# Substitutions in a minibinder against a HicA family toxin

The target is a bacterial type II toxin-antitoxin system HicA family toxin.

Target sequence: MKRRDLISKLEEMGCIFVRHGGKHDWYQNPITKISQAVPRHREINKQLAKHIINPLLLLRGDYNP

Starting binder sequence: MSKKEVIRYIRQALKIIKKYPEYEDQYEAISDVLEYLEEDEDDEDIFQYAIDLLEDFAEEVDMDDSDRREFEKLLRKVKKAFA

Here is the predicted structure of the unmutated complex.
Amino acid sequence: MKRRDLISKLEEMGCIFVRHGGKHDWYQNPITKISQAVPRHREINKQLAKHIINPLLLLRGDYNP
Amino acid sequence: MSKKEVIRYIRQALKIIKKYPEYEDQYEAISDVLEYLEEDEDDEDIFQYAIDLLEDFAEEVDMDDSDRREFEKLLRKVKKAFA
């Protein structure tokens, strides 16, 4: 998927830009304070994108006992 | 090289990262990747992402000489697993 589409998804979820890193830009879910680094490549592997998105979701299956 | 060995090396690198509390975000992101790697097998792109995060830490943080030496040793071991 395109990096810009991943960023749009994160912003749609309510995540905010925090800082530039070395090879990545850092985004945070401001409710949970969980941060993820987004690669600067134009194309991002879909499985990697899922890995970046999933920890930033508020109500993953982890909350369903 | 096995996934368990790579995870062990990354976990050792996390102990060094924990010494630099201003970079808690990097610690938490790498810890999260480790949990994901333990649950999902054979995702080389996720391992590469973890490696890239470790490289970012080494480039961004002014570590003590001994910490940098050990961290770079661990990073070389992790990279060799994906050679």

All structures and outcomes here come from computed predictions, not from measurements of binding.

## Design 1: D25->A and E59->N

Binder D25, in helix 2, forms a salt bridge with target R19 and rests against target W26 and S35. Binder E59, in helix 3, grazes target G22.

The pair is predicted to be tolerated, and the starting design remains the incumbent, the best so far. A25 keeps only the W26 contact, and N59 has no stable partner, suggesting that this salt bridge contributes little.

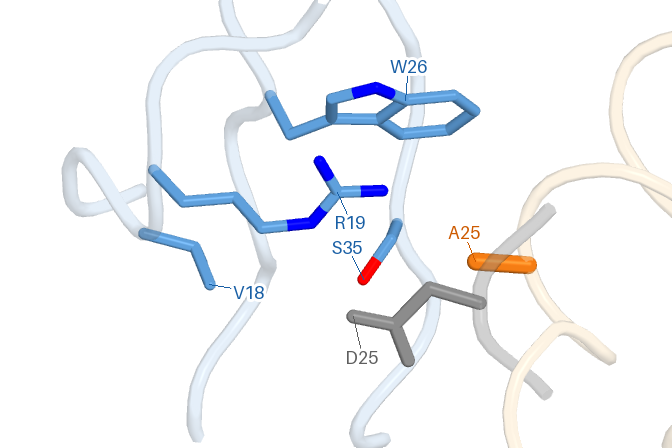
D25->A, with the old side chain in gray, the new one in orange, and target V18, R19, W26 and S35 in blue. Throughout, dashed lines are the polar contacts of just the one model drawn; only those that persist from model to model count as bonds in the text.

## Design 2: I46->V and E60->Q

In binder helix 3, I46 brushes target Q47 and L48, while E60 lies against target G21 and hydrogen-bonds to the backbone of target G22.

The design ranks about level with the incumbent, which stays. V46 loses touch with the target and Q60 only skims G21, so the original contacts appear dispensable here.

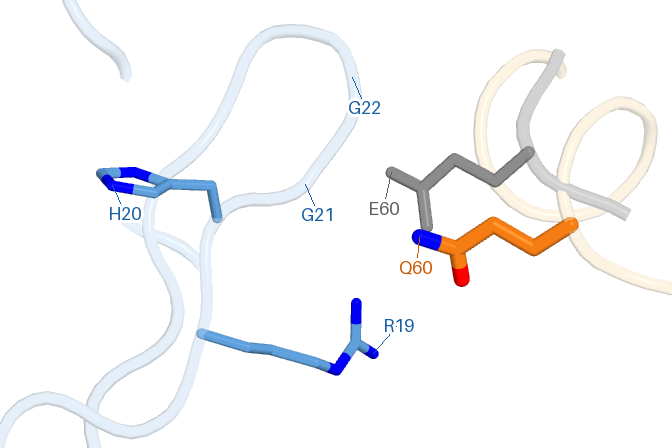
E60->Q beside target R19, H20, G21 and G22.

## Design 3: Y49->T and D56->N

Binder Y49, in helix 3, nestles among target H24, A37, P39 and L48 and hydrogen-bonds to the A37 backbone. Further along, binder D56 meets target G22 and K23, with hydrogen bonds to the K23 backbone and to H24.

This variant is predicted to bind worse and is dropped. It cannot be placed reliably on the target. Losing either the aromatic ring or the charged hydrogen-bond acceptor could be responsible.

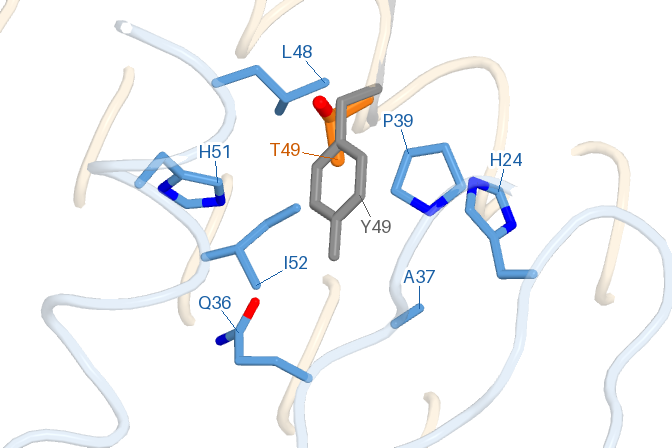
Y49->T, overlaid on the earlier pose, near target H24, A37, P39 and L48.

## Design 4: D43->T and Y49->V

Binder D43, in the loop before helix 3, lightly contacts target Q47. Binder Y49 occupies the patch formed by target H24, A37, P39 and L48.

The result ranks lower than the incumbent and is set aside, with its binding geometry uncertain. Like threonine, valine lacks tyrosine's reach, which points to Y49 as important, although neither design changes it alone.

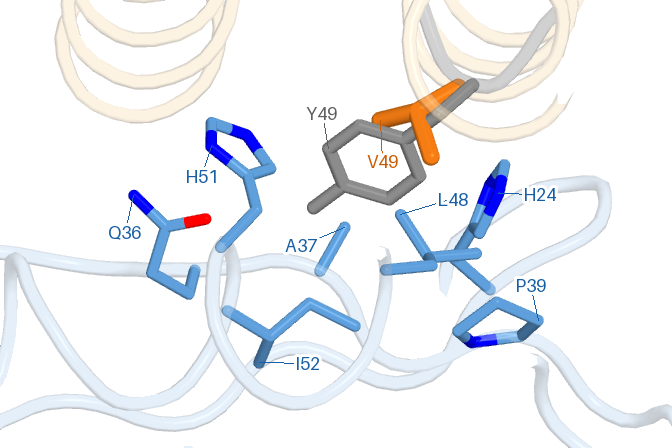
Y49->V, overlaid on the earlier pose, near target H24, A37, P39 and L48.

## Design 5: D25->A

This substitution alone removes the binder carboxylate that pairs with target R19, next to target W26 and S35.

Predicted binding is essentially unchanged, and the incumbent stands. A25 touches only W26, while hydrogen bonds appear from binder Y36 to target Q47 and from binder D43 to target N45. The salt bridge again seems optional.

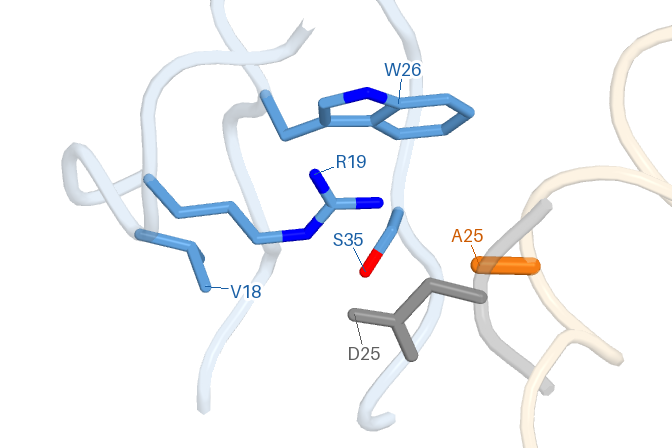
D25->A beside target V18, R19, W26 and S35.

## Design 6: D25->Y

The same binder aspartate, facing target R19, W26 and S35, now becomes a large aromatic residue.

The substitution is predicted to be tolerated but is not adopted. Y25 contacts those same residues and hydrogen-bonds to R19, and binder Y36 again bonds to target Q47. Since small, acidic and aromatic side chains fare alike, this site is probably permissive.

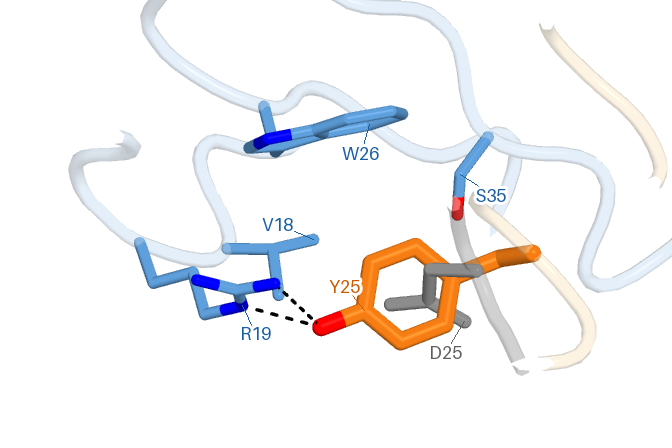
D25->Y beside target V18, R19, W26 and S35.

## Design 7: D52->T and E60->N

In helix 3, binder D52 leans on target H24, and binder E60 reaches target G21 and the G22 backbone.

Together the substitutions are predicted to be damaging and are discarded. No dependable pose emerges. Removing both acids near the target's basic R19 and K23 may weaken attraction, and threonine and asparagine are both poor helix formers. Neither can be singled out.

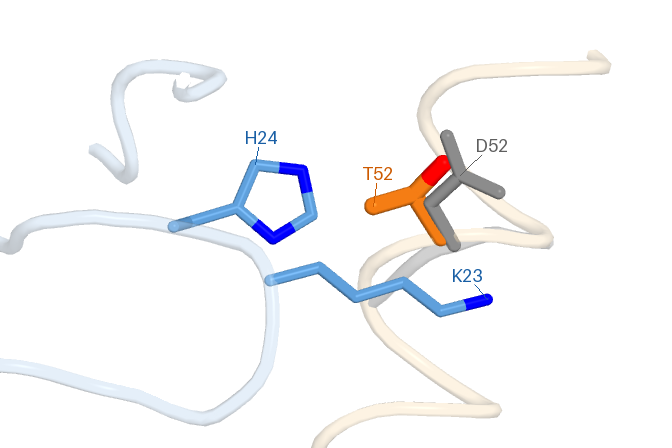
D52->T, overlaid on the earlier pose, beside target K23 and H24.

## Design 8: D43->S

Binder loop residue D43, in marginal contact with target Q47, becomes serine.

The ranking hardly moves, so the incumbent is retained. S43 finds no lasting partner, and there was probably little interaction to lose.

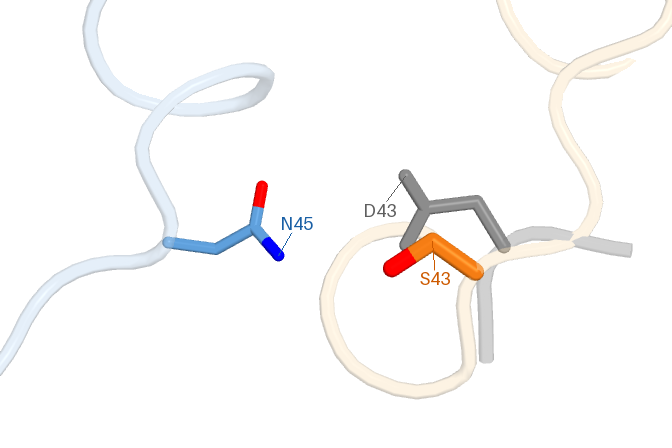
D43->S near target N45, with the old binder laid onto the new pose.

## Design 9: D64->S

Binder D64 sits in the loop after helix 3 and does not engage the target.

This design ranks alongside the incumbent and is not kept. S64 is equally uninvolved, which likely explains the result. The bond from binder Y36 to target Q47 reappears without evident benefit.

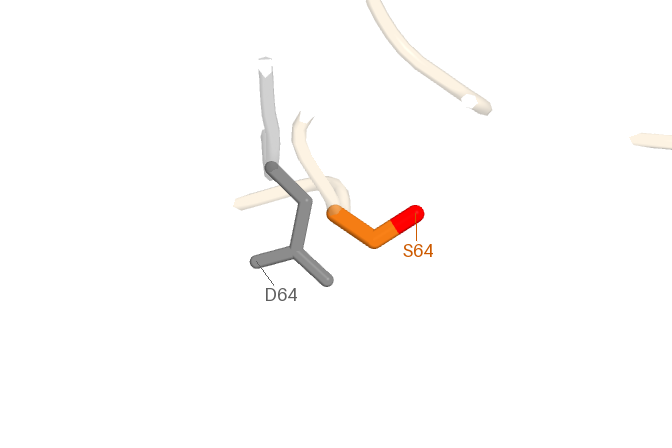
D64->S, with no target residue close enough to draw.

## Design 10: D42->A

Binder D42 lies in the loop between helices 2 and 3, without a persistent target contact.

The variant is predicted to bind better and becomes the incumbent. A42 has no steady partner either, but binder Y36 hydrogen-bonds to target Q47, and binder D43 to target N45. Those bonds also appear in design 5 without a gain, so the contacts alone do not explain this result. Reduced repulsion within the acidic loop is one possibility.

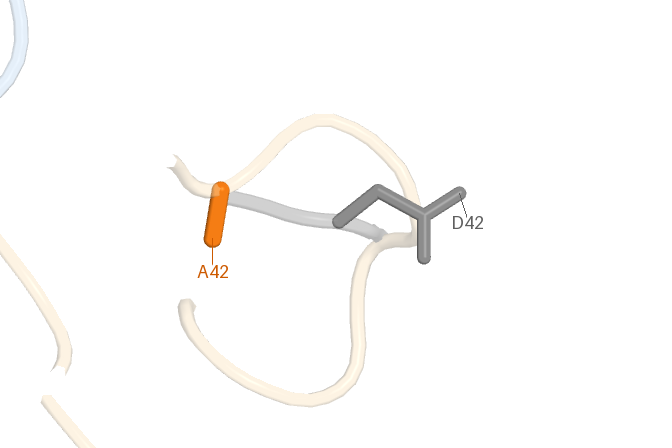
D42->A, with no target residue within drawing range.

## Design 11: D56->R

Binder D56 fits against target G22 and K23, hydrogen-bonding to the K23 backbone and to target H24. Arginine lengthens the side chain and reverses its charge.

The design ranks far lower and is rejected. Its placement on the target is unresolved. Arginine's side chain cannot accept hydrogen bonds as aspartate does, and it probably crowds the target loop while repelling K23.

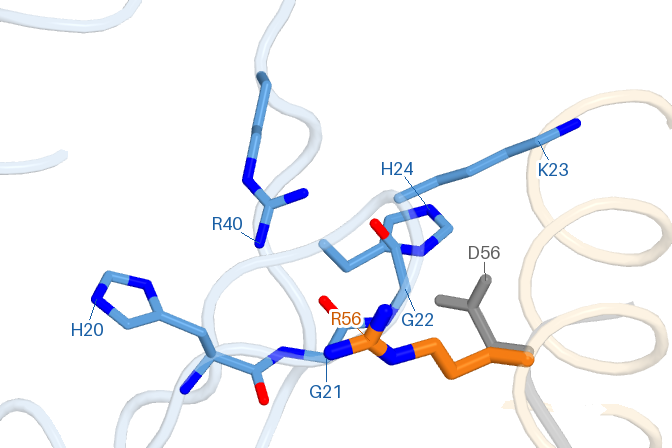
D56->R, overlaid on the earlier pose, near target G22, K23, H24 and R40.

## Design 12: D32->L

Binder D32, in helix 2, makes only glancing contact with target Q36, H51 and P55.

Leucine is predicted to be advantageous and joins A42 in the incumbent. L32 settles against P55. A hydrophobic side chain likely suits the nonpolar proline ring better than a carboxylate, which is costly to remove from water.

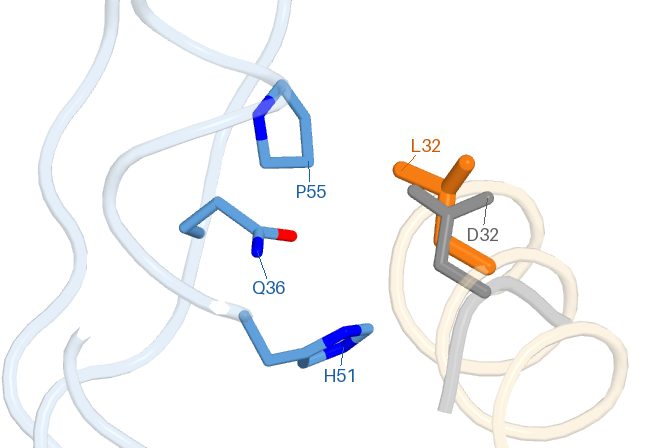
D32->L beside target Q36, H51 and P55.

## Design 13: E24->K and D45->Q

Binder E24, in helix 2, has no regular target partner. Binder D45, in helix 3, touches and hydrogen-bonds to target N45.

The pair ranks higher, and both substitutions are carried forward. K24 stays out of contact, while Q45 rests against target N45 without the hydrogen bond in this model. The contacts offer no clear explanation; a less negative surface or glutamine's greater helix propensity might help.

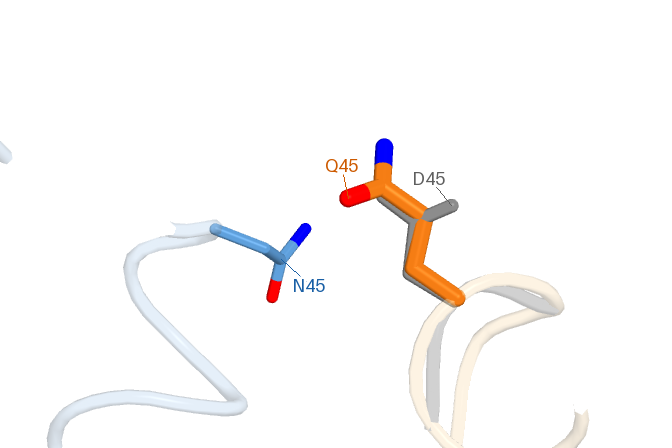
Binder D45->Q beside target N45.

## Design 14: Q45->N and L53->N

Binder Q45 adjoins target N45, and binder L53, also in helix 3, covers target H24 and W26.

Predicted binding is worse, leaving the incumbent in place. The new binder N45 still meets target N45, but binder N53 only grazes target H24, W26 and A37, and binder D43 loses its bond to target N45. Lost hydrophobic contact with the rings is a plausible cause, though either asparagine could also destabilize the helix.

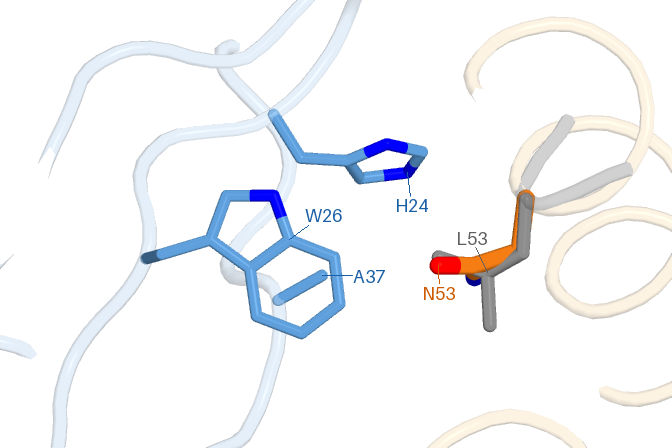
L53->N beside target H24, W26 and A37.

## Design 15: E39->N and D43->S

Binder E39, at the end of helix 2, makes no sustained target contact. In the incumbent, binder D43 hydrogen-bonds to target N45 and, through its backbone, to target Q47.

This combination is predicted to bind better and takes over as incumbent. N39 remains unengaged, and binder L53 loses contact with target W26. S43 gives up the N45 bond but keeps the backbone bond to Q47 and adds a side-chain one. That closer hold may help, yet D43->S alone is neutral in design 8, so the gain could depend on N39 or on the intervening substitutions.

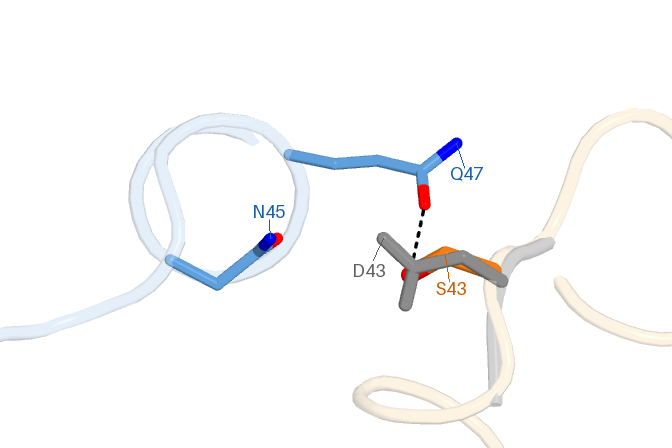
D43->S beside target N45 and Q47.

## Design 16: Q26->E and D40->H

Binder Q26, in helix 2, lies against target W26. Binder loop residue D40 has no consistent contact.

The substitutions are predicted to be tolerated, and the incumbent holds. H40 stays unengaged, while E26 keeps the W26 contact and forms a salt bridge with target R19. Binder D25 regains contact with target W26 and S35. However, binder E60 loses its R19 salt bridge and target G21 contact, and binder D52 loses its salt bridge to target K23. Gains and losses may cancel.

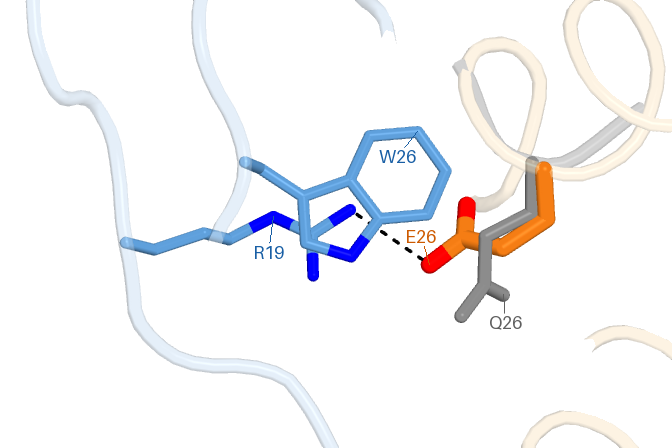
Binder Q26->E beside target R19 and W26.

## Design 17: A83->Q

A83, the binder's C-terminal residue, has no stable contact with the target.

The design ranks about the same and is not taken forward. Q83 also lacks a partner, as expected for a position outside the interface.

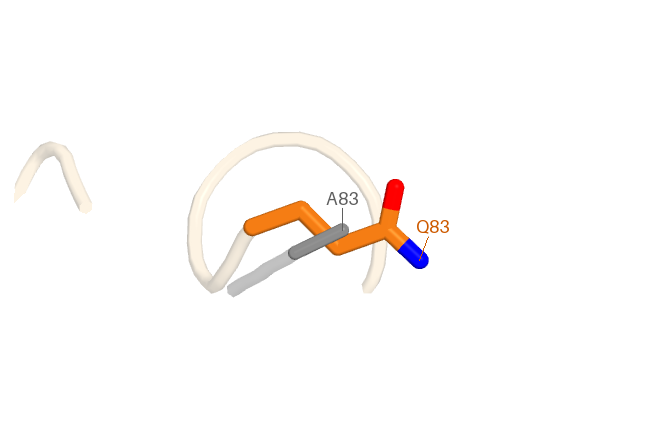
A83->Q, with no target residue near enough to show.

## The final design

Design 15 is the best overall and ranks far higher than the start. It carries E24->K, D32->L, E39->N, D42->A, D43->S and D45->Q, and its interface is predicted with confidence.

Final binder sequence: MSKKEVIRYIRQALKIIKKYPEYKDQYEAISLVLEYLENDEASEQIFQYAIDLLEDFAEEVDMDDSDRREFEKLLRKVKKAFA

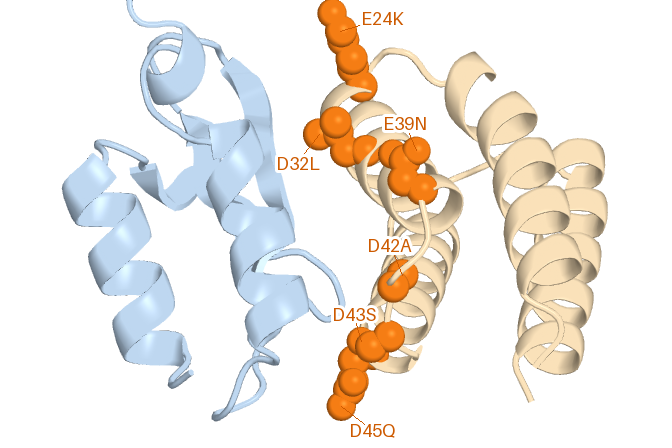
The final complex, with the target in pale blue, the binder in pale orange and the substituted side chains as orange spheres.

## What this target wants from a binder

The predictions favor preserving the core of binder helix 3. D56 supplies a short, acidic hydrogen-bond acceptor for target K23 and H24. Paired substitutions also suggest keeping aromatic Y49 against target H24, A37, P39, L48 and I52, hydrophobic L53 against H24, and acidic residues facing the target's basic side chains. In the final model, binder D52 and E55 pair with target K23, and E60 with target R19, although glutamine is tolerated at position 60.

Around this core, the predictions favor a hydrophobic residue at binder position 32 against target P55. The best model also has neutral hydrogen-bonding groups, with binder Y36 and S43 meeting target Q47 and binder Q45 meeting target N45. Every improvement removes acidic residues from helix 2, the following loop or the start of helix 3, but removing an acid is not sufficient, as binder position 25 shows.

The clearest change to avoid is arginine at binder position 56. Designs with small branched residues at 49, asparagines at 45 and 53, or threonine at 52 with asparagine at 60 are also predicted to bind worse.